# Reading the interface of a minibinder against Bilophila HU-beta

The target, DNA-binding protein HU-beta from Bilophila: MASKSTKKDLVQHIAKALEVSPVEAERVMLVVMRYVRRQLLEDTSVILPGIGTLAVTETAARLGRNPHTGQPVPIPPRKTIKLKVSKDLKEAMEPSETVRTGGADFDAQ

The starting design, a 67-residue minibinder: HNNSGDVHELLQLILDMLLSGKVPIEEIKELVRRLEGSDDPDVKEAVSAGKIALKAMERRARRRRAS

Backbone model:
């Protein structure tokens, strides 16, 4: 069976980690996801500690061709999003050792 | 003043909390206090998430004192 994490799994994890109800956990999750989406739409990269950076990048403008006429057609720059995986996560994926970092242990400052 | 900046800062703190487990509880408290009472749905949403984070952190602080 292929392993997939679902929205429900994430909500339950947050609920456990924060010791809040699933309804409250889902609210926090959705607020954060809307924030990430908004930042990306505003050309702002988002740092995901322990995972990497969701970076907004842009392809270069170039000339394509109309497939029907063969004439040059300008292709405008397009925005895309890439995950630049952190070094910490890349190294953890190479060795068999379990990564001990994560968001489950919350401390007041 | 700048509710938009305060909302972004609060949401970034909550994101950092979820991923790192470290929370500057006093900064979250101050931002929630400054933003509470707004009629803007985006602000209300952020405040609601901030209050949940504060509740979670207060529970953890109480447990530490008890142990």
């Amino acid at each position: 069976m292929a392993s997939k994490s679902t929205k429900k799994d994430l909500v339950q994890h947050i609920a456990k980690a924060l010791e809040v109800s699933p309804v409250e956990a889902e609210r926090v999750m959705l607020v954060v996801m809307r924030y990430v989406r908004r930042q990306l739409l505003e050309d702002t990269s988002v740092i995901l500690p322990g995972i990497g950076t969701l970076a907004v990048t842009e392809t270069a403008a170039r000339l394509g061709r109309n497939p029907h006429t063969g004439q040059p057609v300008p292709i405008p720059p397009r925005k895309t999003i890439k995950l630049k995986v952190s070094k910490d996560l890349k190294e953890a994926m190479e060795p068999s050792e379990t990564v001990r970092t994560g968001g489950a242990d919350f401390d007041a400052q | 003043h700048n509710n938009s900046g305060d909302v972004h800062e609060l949401l970034q703190l909550i994101l950092d909390m979820l991923l790192s487990g470290k929370v500057p509880i006093e900064e979250i408290k101050e931002l929630v206090r400054r933003l509470e009472g707004s009629d803007d749905p985006d602000v209300k949403e952020a405040v609601s998430a901030g209050k949940i984070a504060l509740k979670a952190m207060e529970r953890r602080a109480r447990r530490r004192r008890a142990s």

The site was a greasy helical surface formed by target I14, L18, V28, V31, V32 and Y35, continuing onto a strand and loop at I47, L48, P49 and I51. Charged target residues, including E19, E24, R27, R34 and R38, lined it.

Binder helix 1 laid L11, I14, L15, M17, L18 and L19 across this surface, while its Q12 hydrogen-bonded to target Y35. Helix 3 added nonpolar contacts through A49, I52 and A56, and its D42, E45, K55 and R63 formed salt bridges to target R38, R34, E24 and E19, respectively.

Each round applied script-chosen binder mutations to the incumbent, the best design up to that point. All structures and binding effects here were computed, not measured, and may be mistaken.

## The middle of helix 1 and its surroundings

Round 1 tried L15V+D42K, and predicted binding was reduced. Binder L15 had rested against target V32 and L48, whereas the shorter valine met V32 and Y35. On helix 3, D42K replaced the salt bridge to target R38 with a positive charge beside that arginine. Either the lost bulk or the repulsion could have been responsible.

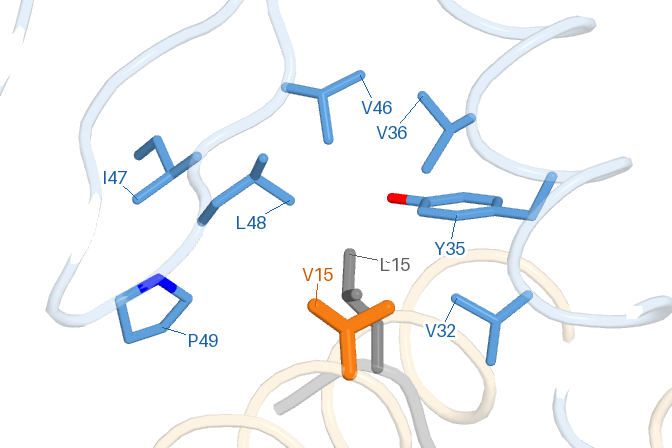
L15V near target V32, Y35 and L48, with the old side chain in gray, the new one in orange and target residues in blue. In every panel, a dashed line is a polar contact in that particular model; only those that persist from model to model count as bonds in the text.

Round 2 made V7K+I28M, which outperformed the starting design in silico and became the incumbent. Neither binder position, 7 on helix 1 or 28 on helix 2, held a consistent contact with the target before or after, so the contacts did not explain the gain.

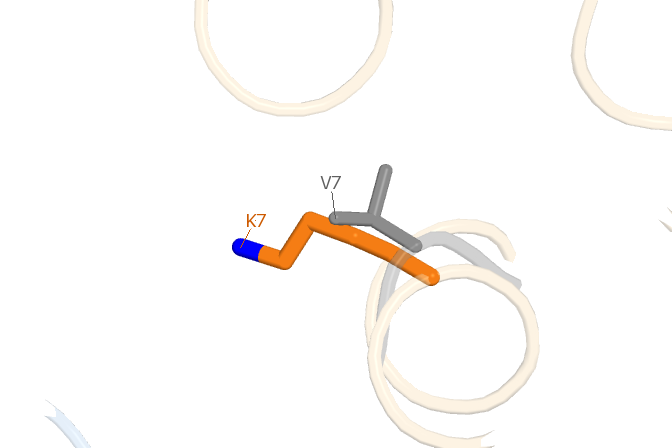
V7K, with no target residue near enough to be drawn.

Round 3 combined H8P+Q12R+L15R, with a strongly negative predicted effect. Binder R15 gained a hydrogen bond to the backbone of target I47, but brought a charged side chain against nonpolar V32 and P49. Binder R12 lost the hydrogen bond to target Y35, which P8 only grazed. Burying a charge and putting proline in a helix were both plausible costs.

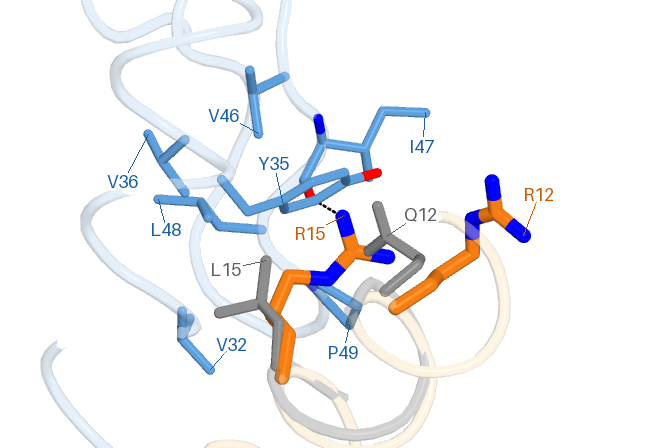
L15R and Q12R beside target V32, Y35, I47 and P49.

Round 4 put A49M+A56R on helix 3, and predicted binding was greatly reduced. The binder's A49 had sat against target V28 and V31, and its A56 against target L18. The mutant could not be placed reliably on the target, leaving no new contacts to read. Alanine lets helices approach closely, so the longer side chains may simply have lacked room.

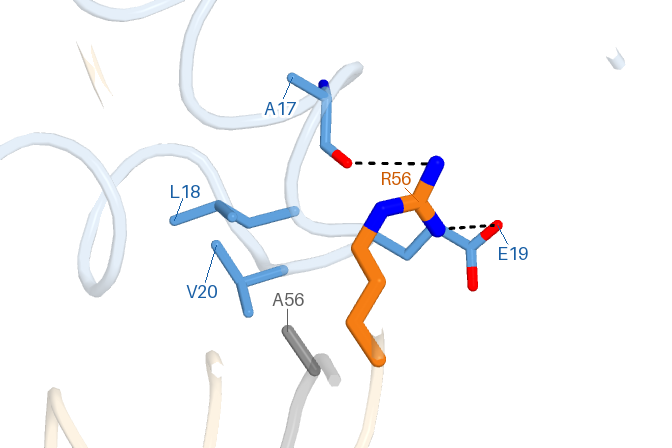
A56R alongside target A17, L18, E19 and V20.

Round 5 introduced H8D+L15I, and predicted binding improved, so both mutations were carried forward. Binder H8 had only skimmed target Y35 and Q39, while D8 settled against Y35. Binder I15 exchanged target L48 for Y35 and kept V32, and binder L19 now reached target I51.

Isoleucine thus found the same partners as valine had in round 1, but with leucine's bulk, which may have mattered. The salt bridge from binder D42 to target R38 also disappeared despite the gain, suggesting that it was dispensable.

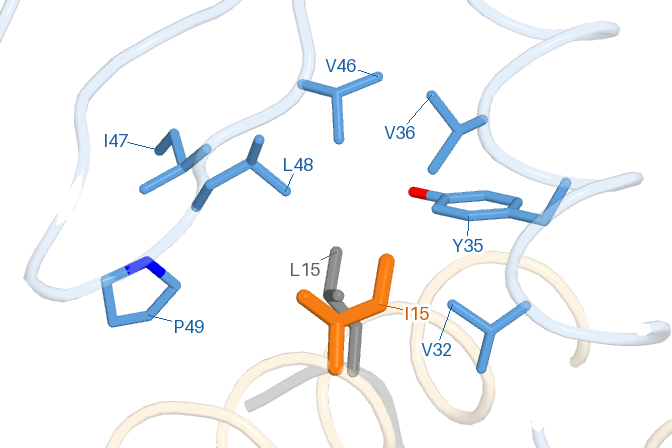
L15I among target V32, Y35, L48 and P49.

## Around target Y35 and the neighboring strand

Round 6 tested K7D+Q12M+R63N, which underperformed the incumbent by a wide margin in silico. K7D removed a positive charge near target R38, an apparent benefit, but made no lasting contact. Binder M12 lay against target Y35 and I47 without glutamine's hydrogen bonds to the tyrosine and the I47 backbone. Binder N63 gave up the salt bridge to target E19. The lost polar interactions may have outweighed any relief of repulsion, though their shares could not be separated.

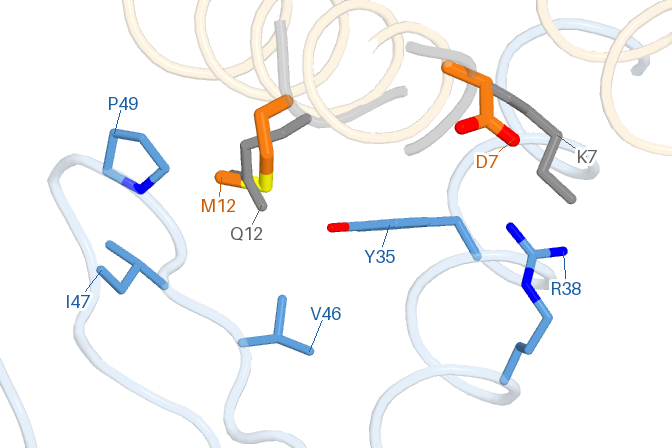
Q12M and K7D near target Y35, R38 and I47.

Round 7 paired L11F+L19M, and the predicted effect was strongly negative. Binder F11 added target V31 to its contact with Y35, but M19 kept only I51 of the target patch L48, P49 and I51 that leucine had covered. Binder Q12 also lost its hydrogen bond to target Y35, and binder I14 left target V32. Both substitutions were hydrophobic, which pointed to shape as the likely problem.

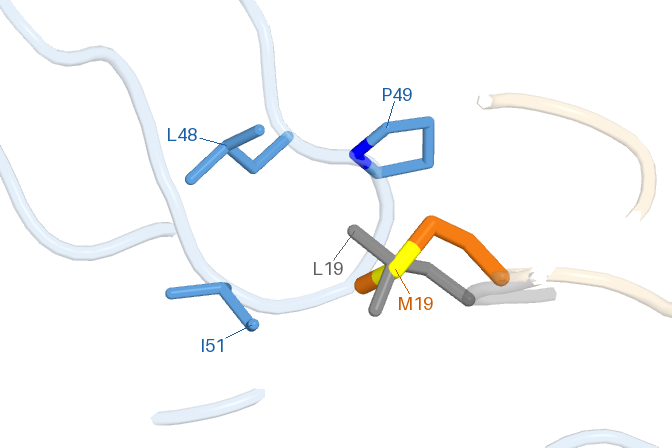
L19M facing target L48, P49 and I51.

Round 8 brought L11M+Q12R+K55R, leaving predicted binding essentially unchanged and the incumbent in place. Binder M11 spread over target V31, V32 and Y35, R12 lost glutamine's hydrogen bonds, and R55 just brushed target E24. Elsewhere, binder D8 gained a hydrogen bond to target Y35 and binder D42 regained its salt bridge, while binder I14 and D16 lost contacts. Gains and losses may have cancelled, and Q12 was evidently replaceable in this setting.

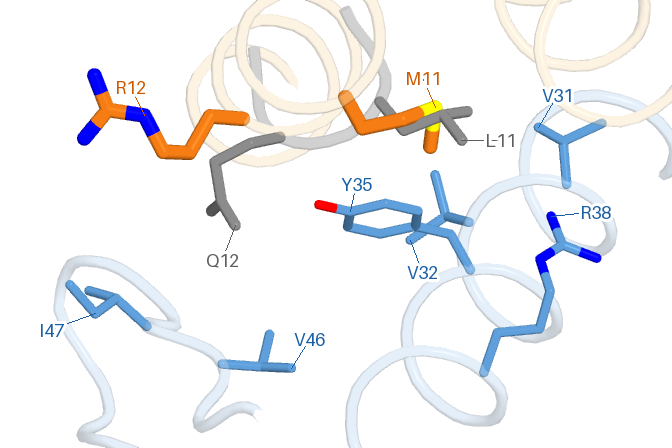
L11M and Q12R with target V31, V32, Y35 and I47.

In round 9, L19S+A46V sharply reduced predicted binding. Binder S19 retained target P49 but lost L48 and I51, while V46, like the alanine before it, hardly met target V31. Further along helix 1, D8 left target Y35 and Q12 lost its hydrogen bonds, although L11 and I15 picked up contacts. Together with round 7, this suggested that leucine's coverage of the strand mattered, though neither round changed it alone.

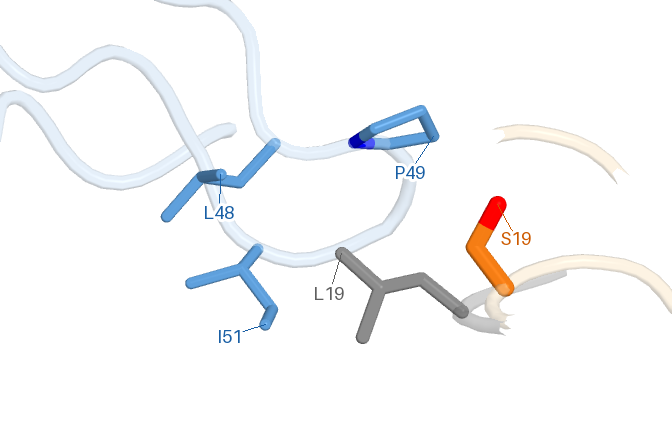
L19S opposite target L48, P49 and I51.

## Across the target's valine-rich helix

Round 10 made D16G+E45I, with a negative predicted effect. Glycine removed the contact between binder position 16 and target P49. Binder I45 stayed against target V31 but could not reproduce glutamate's salt bridge to R34. Glycine also tends to destabilize helices, so part of the cost may have arisen within the binder.

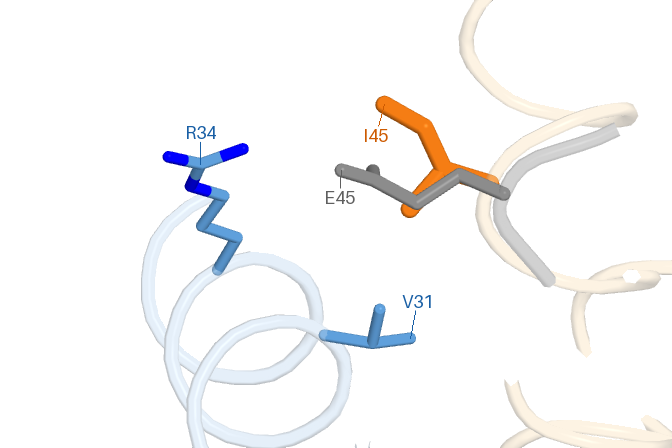
E45I next to target V31 and R34.

Round 11 tried D8L+L11K+A46W, and the design underperformed badly in silico. Binder D8 and L11 had both leaned on target Y35, with A46 at the edge of target V31. No trustworthy complex emerged for the mutant. A lysine on the hydrophobic face or a bulky tryptophan in alanine's place could each have disrupted the fit.

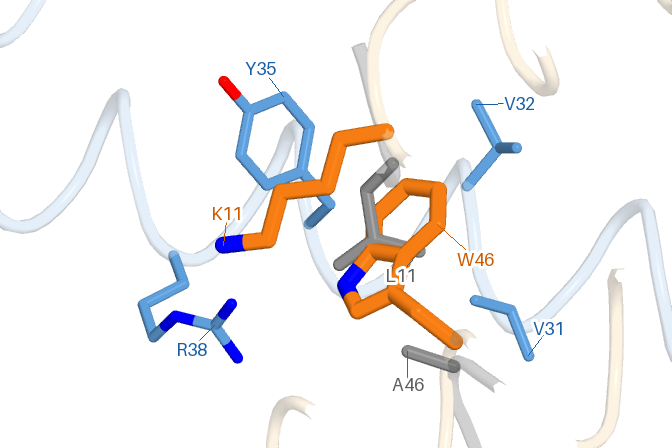
A46W and L11K near target V31, V32, Y35 and R38.

For round 12, the mutations were Q12V+L18T, and predicted binding was greatly reduced. In the incumbent, binder Q12 hydrogen-bonded to target Y35 and the I47 backbone, and binder L18 touched the target's own L18. The mutant's position was too uncertain to interpret. Valine cannot make side-chain hydrogen bonds, but round 8 had tolerated their loss, so the smaller, more polar threonine was at least as plausible a cause.

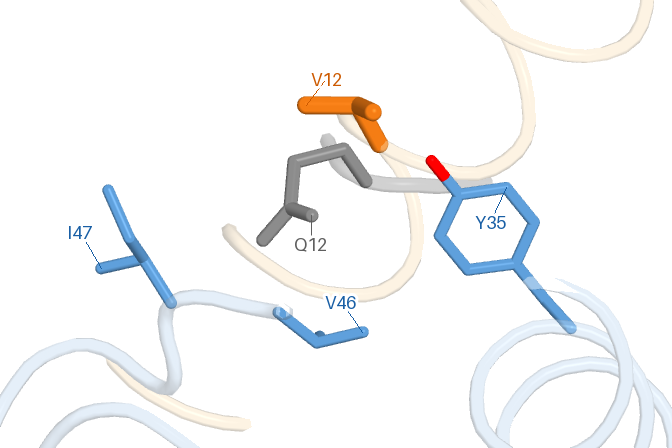
Q12V beside target Y35, V46 and I47.

Round 13 combined L11F+A49Y, with a large negative effect on predicted binding. Binder L11 had contacted target Y35, and binder A49 target V28 and V31, but the mutant yielded no dependable arrangement. As in round 4, a large residue at position 49 may have held the helices apart. However, L11F had also appeared in the heavy loss of round 7, so both mutations remained suspects.

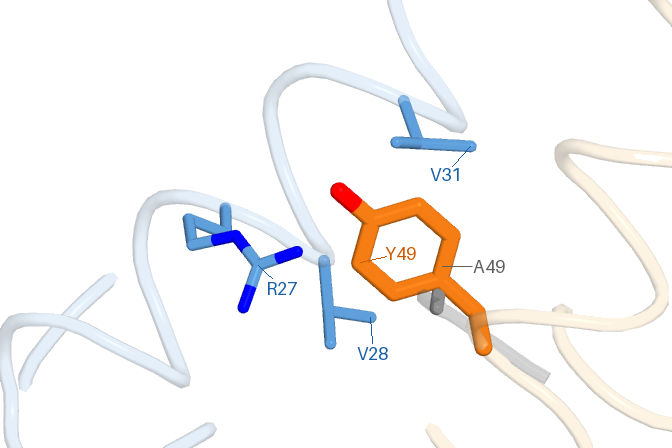
A49Y against target R27, V28 and V31.

Round 14 introduced L18W+S48Y, which underperformed the incumbent in silico. Binder W18 extended beyond target L18 to I14, V28 and V32, and binder Y48 lay on target R27 and V28, where serine had only skirted R27. Meanwhile, binder I14 lost target V32, binder M17 lost target L18, and binder E45 switched its salt bridge from target R34 to R27. The large rings seemed to win contacts at their neighbors' expense.

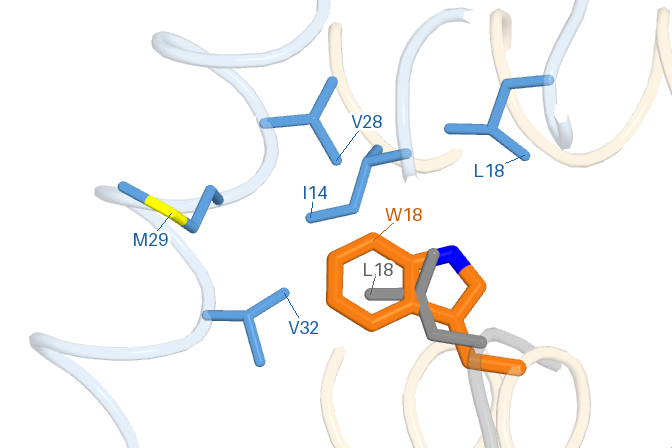
L18W amid target I14, L18, V28 and V32.

## The interface margins and the scaffold

Round 15 tested S20I+E45D+A53V, and the predicted effect was positive, making this the new incumbent. Binder I20 rested on target P49, which serine had scarcely reached, and V53 met target V28, where alanine had made no stable contact. The shorter D45 lost the salt bridge to target R34 and most of its contact with V31. Binder Q12's hydrogen bond to target Y35 also went, as did contacts from binder D16 and M17. Modest hydrophobic additions plausibly outweighed these losses, but no mutation was isolated.

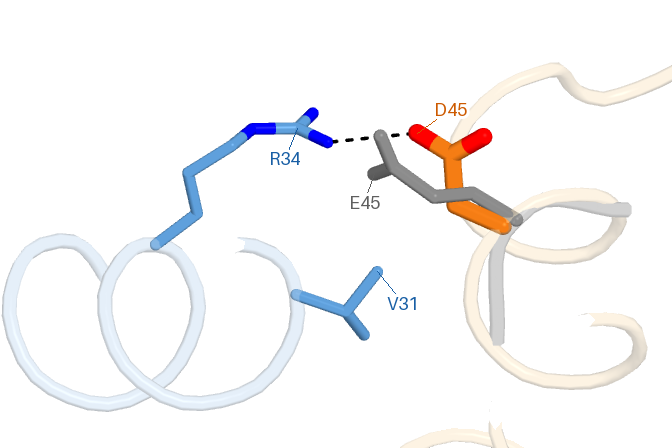
E45D near target V31 and R34.

After round 16, K29R+V43I, predicted binding was about the same, and the incumbent stayed. Neither binder position, 29 on helix 2 or 43 on helix 3, engaged the target in either form, consistent with conservative swaps away from the interface.

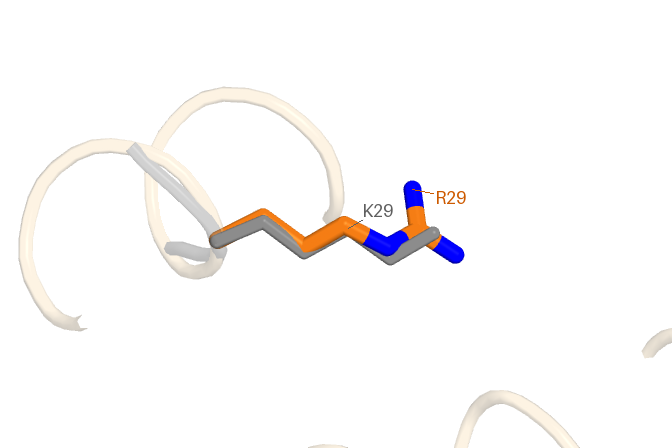
K29R, which had no target residue within drawing distance.

Round 17 made Q12H+I20T+R63Y, and predicted binding was reduced. Binder H12 lay against target Y35 and hydrogen-bonded to it, replacing glutamine's bond to the I47 backbone. Binder T20 kept only a glancing contact with target P49, and Y63 lost the salt bridge to target E19. Binder M17 and D45 regained contacts while binder I14 lost its own. The weaker hold on P49 and, as in round 6, the missing arginine were reasonable explanations.

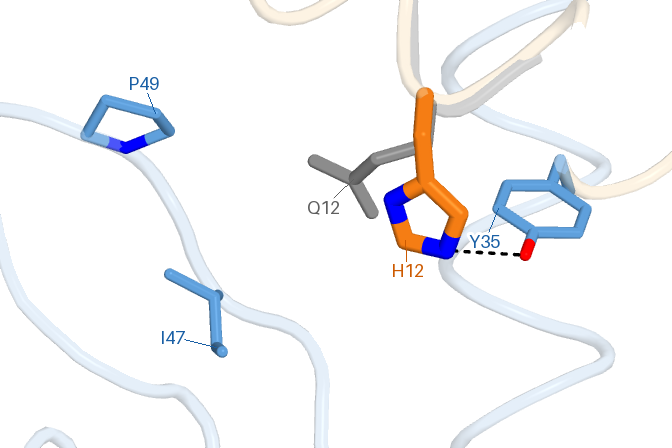
Q12H with target Y35, I47 and P49.

## The interface as a whole

The best design was the incumbent from round 15, carrying V7K+H8D+L15I+S20I+I28M+E45D+A53V. It far outperformed the start in silico, and its interface was predicted with confidence.

Its sequence: HNNSGDKDELLQLIIDMLLIGKVPIEEMKELVRRLEGSDDPDVKDAVSAGKIVLKAMERRARRRRAS

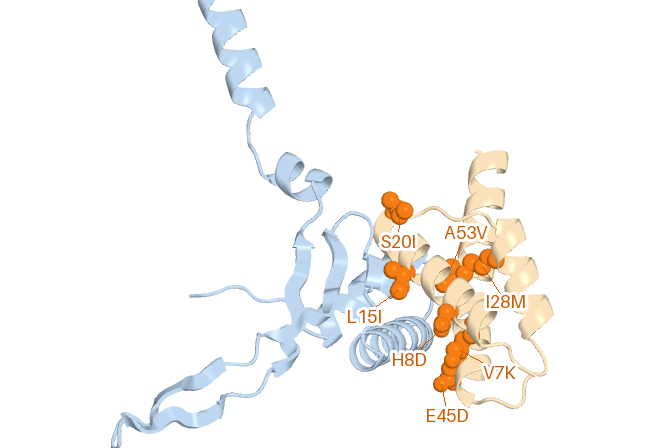
The final complex, with the target in pale blue, the binder in pale orange and side chains changed from the start as orange spheres.

The predictions favored a helix 1 face of medium-sized aliphatic residues. Binder L11, I14 and I15 covered target V32 and Y35, binder L18 met target V28, and binder L19 and I20 covered target L48, P49 and I51. Polar residues bordered this face, with binder D8 against target Y35 and Q12 bonded to the target's I47 backbone, although a design with M11 and R12 did about as well.

On helix 3, they favored small side chains at binder 49 and 56, with I52 and V53 against target V28. Binder R59 bonded to the backbone of target L18 and E19, and R63 paired with E19. Both designs lacking R63 did worse, whereas salt bridges to target R34 and R38 vanished in rounds that improved predicted binding.

The predictions disfavored designs with positive charge at binder 11 or 15, aromatics at 11 or 18, small polar residues at 18 or 19, added bulk at 46, 49 or 56, or proline or glycine within helix 1. Because every round changed several residues, these were patterns across combinations. Overall, the modelled target preferred a closely fitting aliphatic surface, extended modestly at its edges.